The target is a DUF2141 domain-containing protein from Vibrio.

Target sequence: MFRQGALLLATTVLFACNESTPVSNATHTLTLEVATSQTKGDVYVELYQGETSIETRWLNPDALRQPVVFSDIKQGEYAIVVYQDLDGNHELTMSGPIPQEPIGYSNNPRLMGPPSFALVSFAVTKDSTQKITLLDYRS

Starting nanobody, numbered sequentially rather than by an antibody scheme: QVQLVESGGGLVQPRGSLRLSCAASGFTDEITYYSWYRQAPGKEREMVSTIIVFLGVTNYSDSVKGRFTISRDNAKNTVYLHMNSLKPEDTAVYYCNAYSESESPWGQGTQVTVSS

Predicted starting complex, target first:
Amino acid sequence: MFRQGALLLATTVLFACNESTPVSNATHTLTLEVATSQTKGDVYVELYQGETSIETRWLNPDALRQPVVFSDIKQGEYAIVVYQDLDGNHELTMSGPIPQEPIGYSNNPRLMGPPSFALVSFAVTKDSTQKITLLDYRS
Amino acid sequence: QVQLVESGGGLVQPRGSLRLSCAASGFTDEITYYSWYRQAPGKEREMVSTIIVFLGVTNYSDSVKGRFTISRDNAKNTVYLHMNSLKPEDTAVYYCNAYSESESPWGQGTQVTVSS
Repeated sequence: MFRQGALLLATTVLFACNESTPVSNATHTLTLEVATSQTKGDVYVELYQGETSIETRWLNPDALRQPVVFSDIKQGEYAIVVYQDLDGNHELTMSGPIPQEPIGYSNNPRLMGPPSFALVSFAVTKDSTQKITLLDYRS
Repeated sequence: QVQLVESGGGLVQPRGSLRLSCAASGFTDEITYYSWYRQAPGKEREMVSTIIVFLGVTNYSDSVKGRFTISRDNAKNTVYLHMNSLKPEDTAVYYCNAYSESESPWGQGTQVTVSS
């Protein structure tokens, strides 16, 4: 009679010990939807992991009719910057600290000046979508 | 107490080089950009260069583009202006500005003199 109760208890403990999820190398899809009122100017997209740039793209404005997709994104903190290059110089045109071209950031923050990373950062823990609206900060 | 301290100015011969430093201390909010301005005698203060901290985007006035480089050491809250191929026209007091949400102070300036 002493041998049957110990085996059942050990089996139950083993199942409880296996509730932890593995540390995942899983990757996610990050989808970007950009809204702009401009019909011209190539679109620059920059993806940051932390404060490190990990991917850049130049897109025709017509490509914004489709979402921009980033594949194989590991869990972490990210930021996205998008601007529309109106003068065709393939640079973000500035007047002092003020962008002279339509620009947007992840989280669509209300800005009085250049943003901090903390203000524009977001976590990727699953497949997700960022919606970014380009604004004109000239005034 | 918020402070910006410029250093590294001096007298230099034409085509020489200098490195200016601007050390920031006492800010309670994150600094999101730095600028260098200069003012020559009898002229208005003019923008020389700007760096956006997180993005690393730099901007230069046309008069210095290709000769001056702005850079930043985030660990020290310090911005630099590397000035190469200096000309007599670059003679001015150089001022640092830093921006945070709550304040945008100026430094006291450092004199750069390029002899003829």

All structures and outcomes here are computed predictions, with no binding measurements behind them.

## Mutant 1

Q: What happens when I52L and F54Q are made in the binder's CDR2?

A: Predicted affinity falls. Phe54 lies against target Tyr48, Glu51, Ala79, Ser116, Phe117 and Val120, whereas Gln54 offers only a backbone hydrogen bond to Tyr48. Leu52 keeps target Pro114 but loses Met94. Reduced nonpolar contact is the likely cost, though either substitution could be responsible.

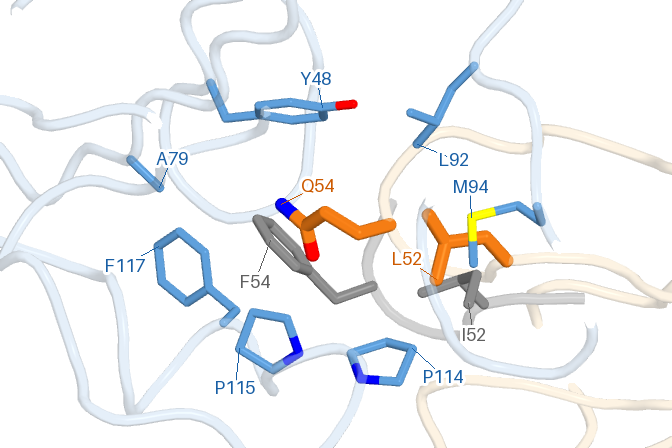
F54Q and I52L near target Tyr48, Met94, Pro114 and Phe117, with old side chains gray, new ones orange and target residues blue. Each close-up shows one of several predicted models, with close polar atoms joined by dashes; some don't hold up in repeat predictions, and the text doesn't count them.

## Mutant 2

Q: How does Y33K, in CDR1, compare with the starting design?

A: Predicted affinity falls sharply, and no reliable complex emerges. Binder Tyr33 rests on target Pro97 and Pro114. Aromatic faces pair well with proline rings, and a flexible, charged lysine probably cannot substitute.

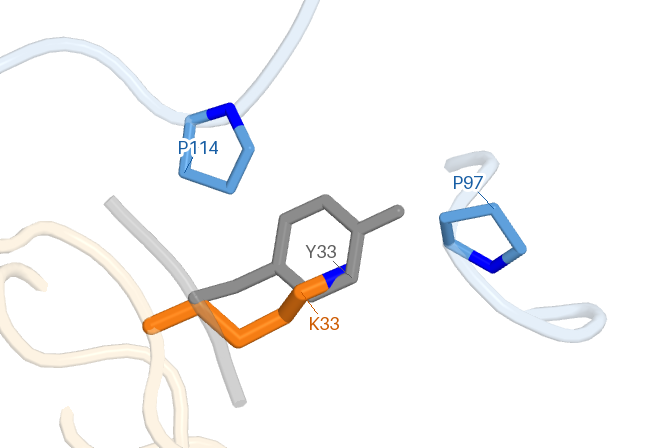
Y33K beside target Pro97 and Pro114.

## Mutant 3

Q: What do T50Q and L55Y do together in CDR2?

A: They make predicted affinity fall. Gln50 reaches target Gly96 and Pro97, where Thr50 had no lasting contact. Tyr55 keeps leucine's contacts with target Tyr48 and Val81, adds Pro115 and hydrogen-bonds to Tyr105. Binder Asn59 gains a hydrogen bond to target Gly96, while binder Tyr99 leaves target Gly113. These mostly added contacts do not explain the decline.

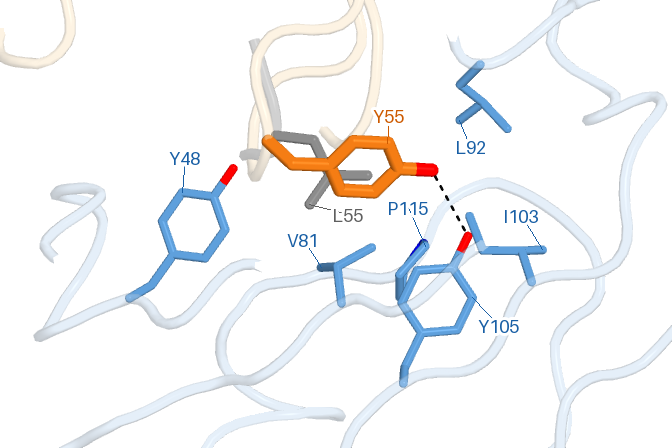
L55Y among target Tyr48, Val81, Tyr105 and Pro115.

## Mutant 4

Q: What follows from pairing Y33W in CDR1 with N59D in CDR2?

A: Predicted affinity holds about level. Trp33 covers the same two target prolines as tyrosine. Asp59 meets target Met94, which Asn59 only grazed, and hydrogen-bonds to the Gly96 backbone. Binder Val57 also reaches Met94, but binder Leu55 and Tyr99 lose target Tyr48 and Gly113, respectively. Gains and losses may cancel.

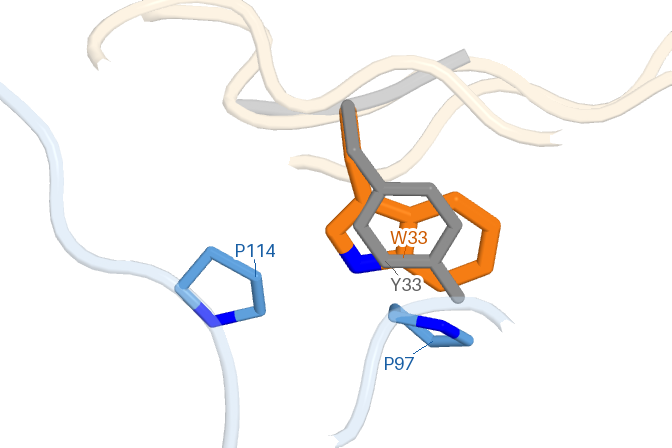
Y33W with target Pro97 and Pro114.

## Mutant 5

Q: How does the binder fare with F54N and L55W?

A: There is a steep fall in predicted affinity, with no dependable binding position. The original pair covers a largely nonpolar target patch including Tyr48, Val81 and Phe117. Asparagine may be too polar for it, or tryptophan too bulky; this mutant cannot separate the two.

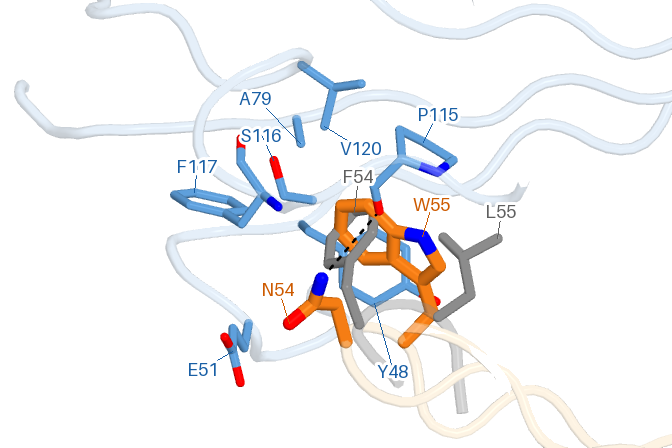
F54N and L55W near target Tyr48, Phe117 and Val120.

## Mutant 6

Q: What does L55F do by itself?

A: Predicted affinity is essentially unchanged. Phe55 retains target Tyr48 and Val81 and extends to Leu92 and Tyr105, but lacks the backbone hydrogen bond that Leu55 made to Tyr48. The site appears to accept a ring without rewarding it.

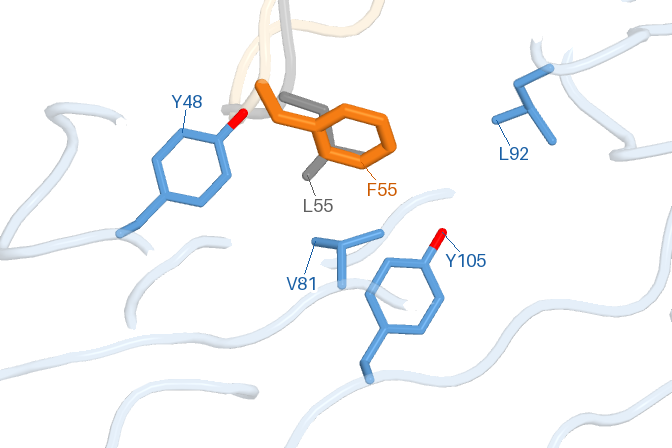
L55F among target Tyr48, Val81, Leu92 and Tyr105.

## Mutant 7

Q: And if F54L accompanies L55F?

A: Little changes in predicted affinity. Leu54 keeps target Phe117 and Val120 and adds Pro115, giving up phenylalanine's other contacts. Phe55 sits on target Tyr48 and Val81, and binder Val57 loses target Leu92. Position 54 apparently need not be aromatic.

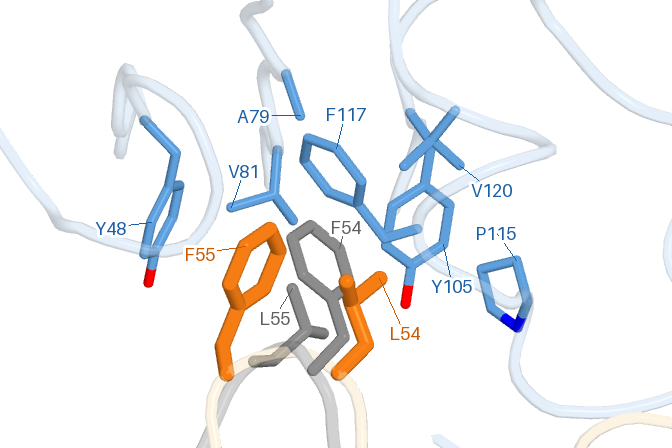
F54L and L55F near target Tyr48, Val81, Pro115 and Phe117.

## Mutant 8

Q: What is the effect of Y33T in CDR1?

A: Predicted affinity falls a long way, and the binder's placement becomes uncertain. Threonine keeps a hydroxyl but has no ring to span target Pro97 and Pro114. Alongside the lysine and tryptophan mutants, this suggests that binder position 33 needs an aromatic face.

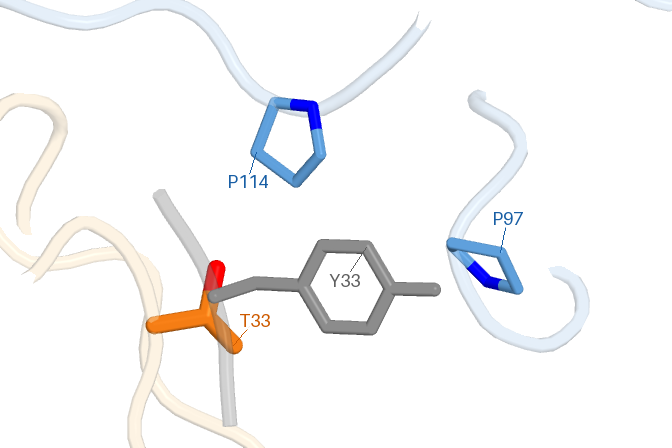
Y33T next to target Pro97 and Pro114.

## Mutant 9

Q: What comes of combining T32W in CDR1 with F54V in CDR2?

A: The pair brings a large fall in predicted affinity and yields no trustworthy complex. Binder Thr32 hydrogen-bonds to the target's Pro114 backbone and nestles against Pro115 and Ser116. Tryptophan could crowd that stretch, while valine may be too short to replace Phe54. Neither substitution is isolated.

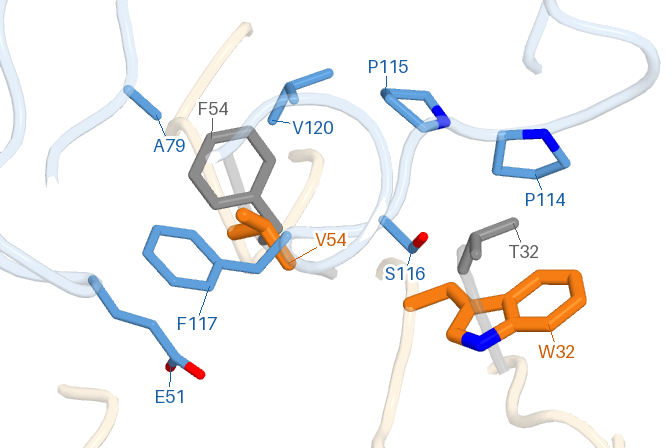
F54V and T32W near target Pro114, Pro115, Ser116 and Phe117.

## Mutant 10

Q: What does V57S do in CDR2?

A: Predicted affinity rises, making this mutant the running best. Val57 touched target Leu92, whereas Ser57 only brushes Met94. Binder Asn59 now lies against target Gly96 and hydrogen-bonds to its backbone, although binder Leu55 loses target Tyr48. A smaller side chain may let CDR2 settle better against this target loop.

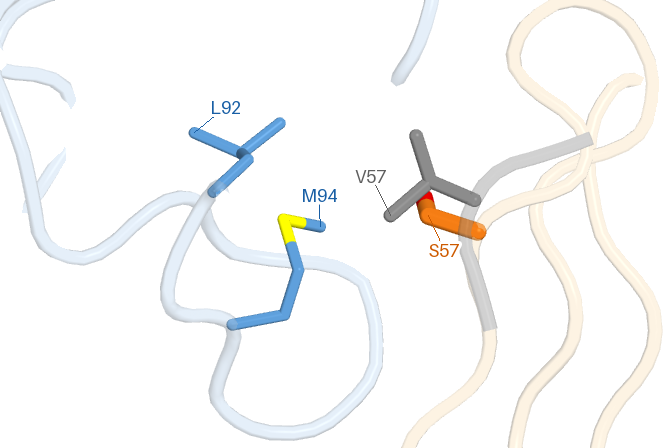
V57S beside target Leu92 and Met94.

## Mutant 11

Q: With Ser57 carried forward, what does I52V do?

A: It leaves predicted affinity much as it was. In the running best, Ile52 touches target Met94, Pro97 and Pro114. The shorter valine keeps only Pro114, but binder Thr50 picks up Pro97, perhaps compensating. The substitution is not kept here.

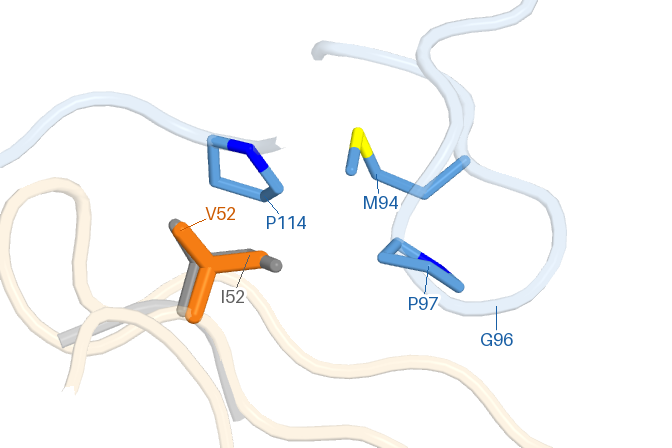
I52V among target Met94, Pro97 and Pro114.

## Mutant 12

Q: How does L55Y alone compare with the running best?

A: Predicted affinity stays about the same. Leu55 here touches only target Val81; tyrosine adds Tyr48, Leu92 and Tyr105, hydrogen-bonding to the last. Again, a ring brings contacts without benefit. The result casts suspicion on T50Q in mutant 3, although the background differs.

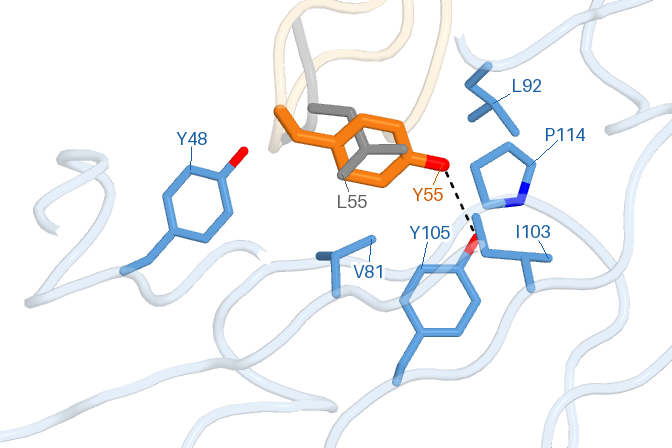
L55Y with target Tyr48, Val81, Leu92 and Tyr105.

## Mutant 13

Q: What happens with F54A?

A: Predicted affinity falls heavily. Phe54 now spans target Tyr48, Val81, Phe117 and Val120, but alanine reaches just Ser116 and Phe117. Binder Leu55 regains target Tyr48, binder Asn59 lies less closely on target Gly96, and binder Glu30 moves away from the like-charged target Glu51. A lone methyl group probably leaves the nonpolar patch underfilled.

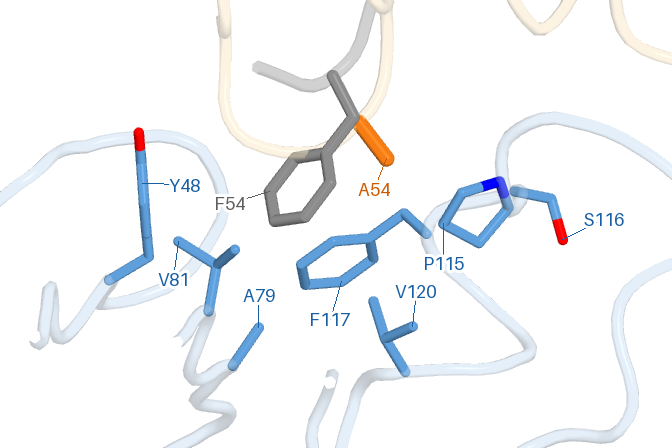
F54A near target Tyr48, Val81, Ser116, Phe117 and Val120.

## Mutant 14

Q: What is the result of Y99L, in CDR3?

A: A large fall in predicted affinity follows. Tyr99 only skims target Met112 and Gly113, while leucine touches Pro97. Binder Thr50 and Asn59 lose target Gly96, and binder Tyr33 takes over the hydrogen bond to its backbone. Tyr99 may therefore matter indirectly, by keeping the rest of the interface aligned.

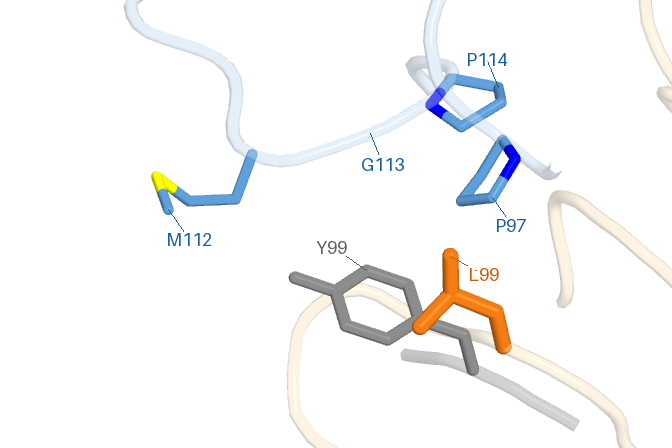
Y99L near target Pro97, Met112 and Gly113.

## Mutant 15

Q: How do I52V and N59D fare together?

A: Predicted affinity rises, and both substitutions join the running best. Asp59 keeps asparagine's contacts with target Met94 and Gly96, including the backbone hydrogen bond, and adds Ser95. Val52 retains only target Pro114, while binder Thr50 and Ser57 take up Pro97 and Met94, respectively.

Since I52V alone made little difference, N59D is the likely contributor, at least alongside Val52. A carboxylate is a good acceptor for a backbone NH, which may explain the gain.

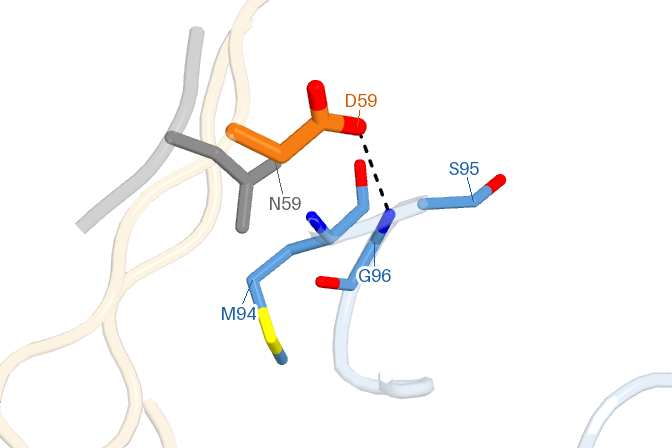
N59D against target Met94, Ser95 and Gly96.

## Mutant 16

Q: What does T50R do to the running best?

A: Predicted affinity falls steeply, and the binder finds no convincing position. Thr50 sits against target Gly96 and Pro97. Long, charged arginine probably cannot fit there, consistent with the decline in the mutant carrying Gln50.

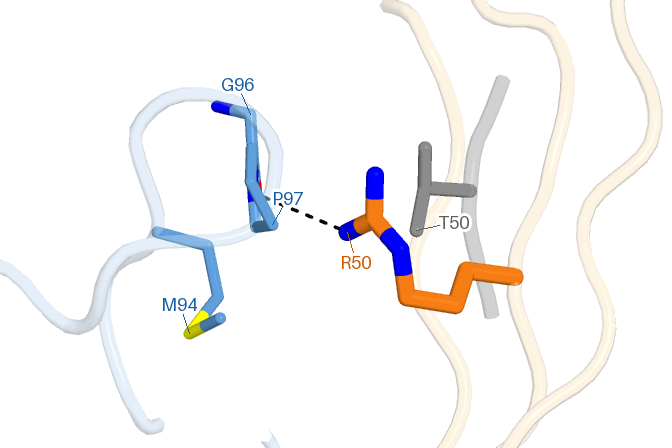
T50R near target Met94, Gly96 and Pro97.

## Mutant 17

Q: What is the effect of S57A?

A: Predicted affinity barely moves, so Ser57 stays. Both side chains touch target Met94. The hydroxyl seems dispensable, suggesting that serine's advantage over valine comes from size rather than polarity.

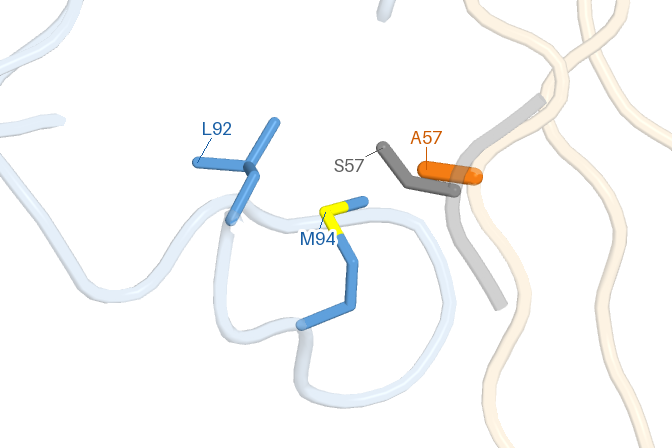
S57A with target Leu92 and Met94.

## Mutant 18

Q: What does F54L do as a single substitution?

A: Predicted affinity rises, and the substitution is kept. Leucine preserves target Tyr48, Val81 and Phe117 and trades Val120 for Tyr105. Binder Glu30 gains a hydrogen bond to the target's Ala118 backbone, while binder Val52 and Leu55 reach target Pro97 and Glu46, respectively.

Leucine may fill the patch while letting its neighbours seat more closely. It brought no gain in mutant 7, so the benefit seems to depend on the surrounding residues.

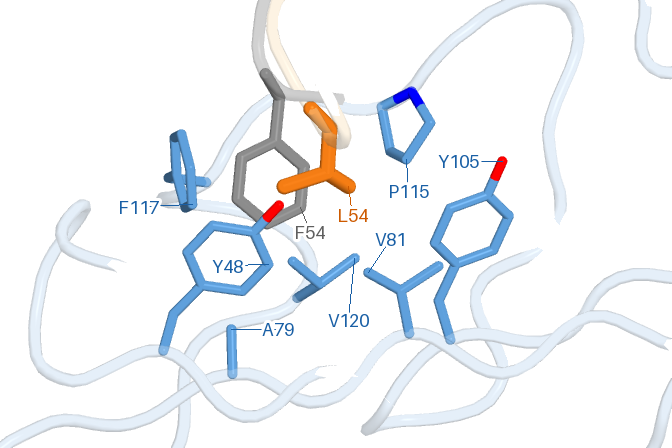
F54L among target Tyr48, Val81, Tyr105 and Phe117.

## The final design

Mutant 18 is the overall best. It carries I52V, F54L, V57S and N59D, all in CDR2. Its predicted affinity is far above that of the starting design, and its interface is modelled with confidence.

Final sequence: QVQLVESGGGLVQPRGSLRLSCAASGFTDEITYYSWYRQAPGKEREMVSTIVVLLGSTDYSDSVKGRFTISRDNAKNTVYLHMNSLKPEDTAVYYCNAYSESESPWGQGTQVTVSS

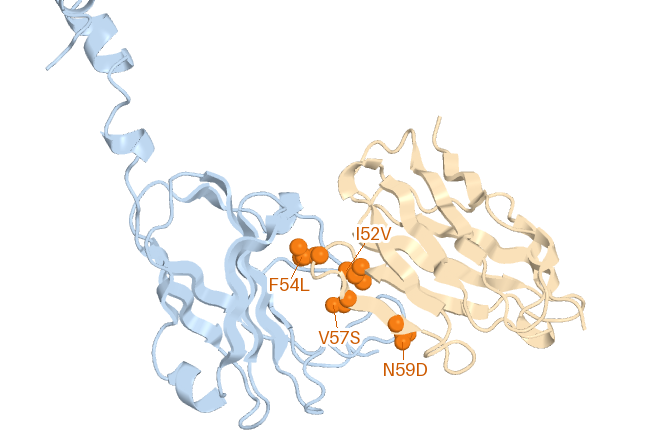
The whole final complex, with the target pale blue, the binder pale orange and side chains that differ from the start as orange spheres.

## What this target wants

The predictions favor hydrophobic side chains at binder positions 54 and 55, over the target's strand residues Tyr48, Val81, Tyr83 and Tyr105 and helical Phe117. Leucine serves well at both, and phenylalanine or tyrosine at 55 adds no advantage.

At target Pro97 and Pro114, they favor an aromatic binder residue 33, supported by valine or isoleucine at 52. Binder Thr32 and Glu30 supply hydrogen bonds along target Pro114 to Ala118, though neither is tested alone. Along the target loop from Leu92 to Pro97, the preferred binder residues are compact threonine at 50, serine or alanine at 57, and aspartate at 59 for the Gly96 backbone.

The predictions argue against lysine or threonine at binder position 33, long side chains at 50, alanine at 54 and leucine in place of Tyr99. Polar residues or valine at 54 and tryptophan at 32 or 55 are also suspect, but appear only in paired substitutions. Added contacts alone are a poor guide to predicted affinity against this target.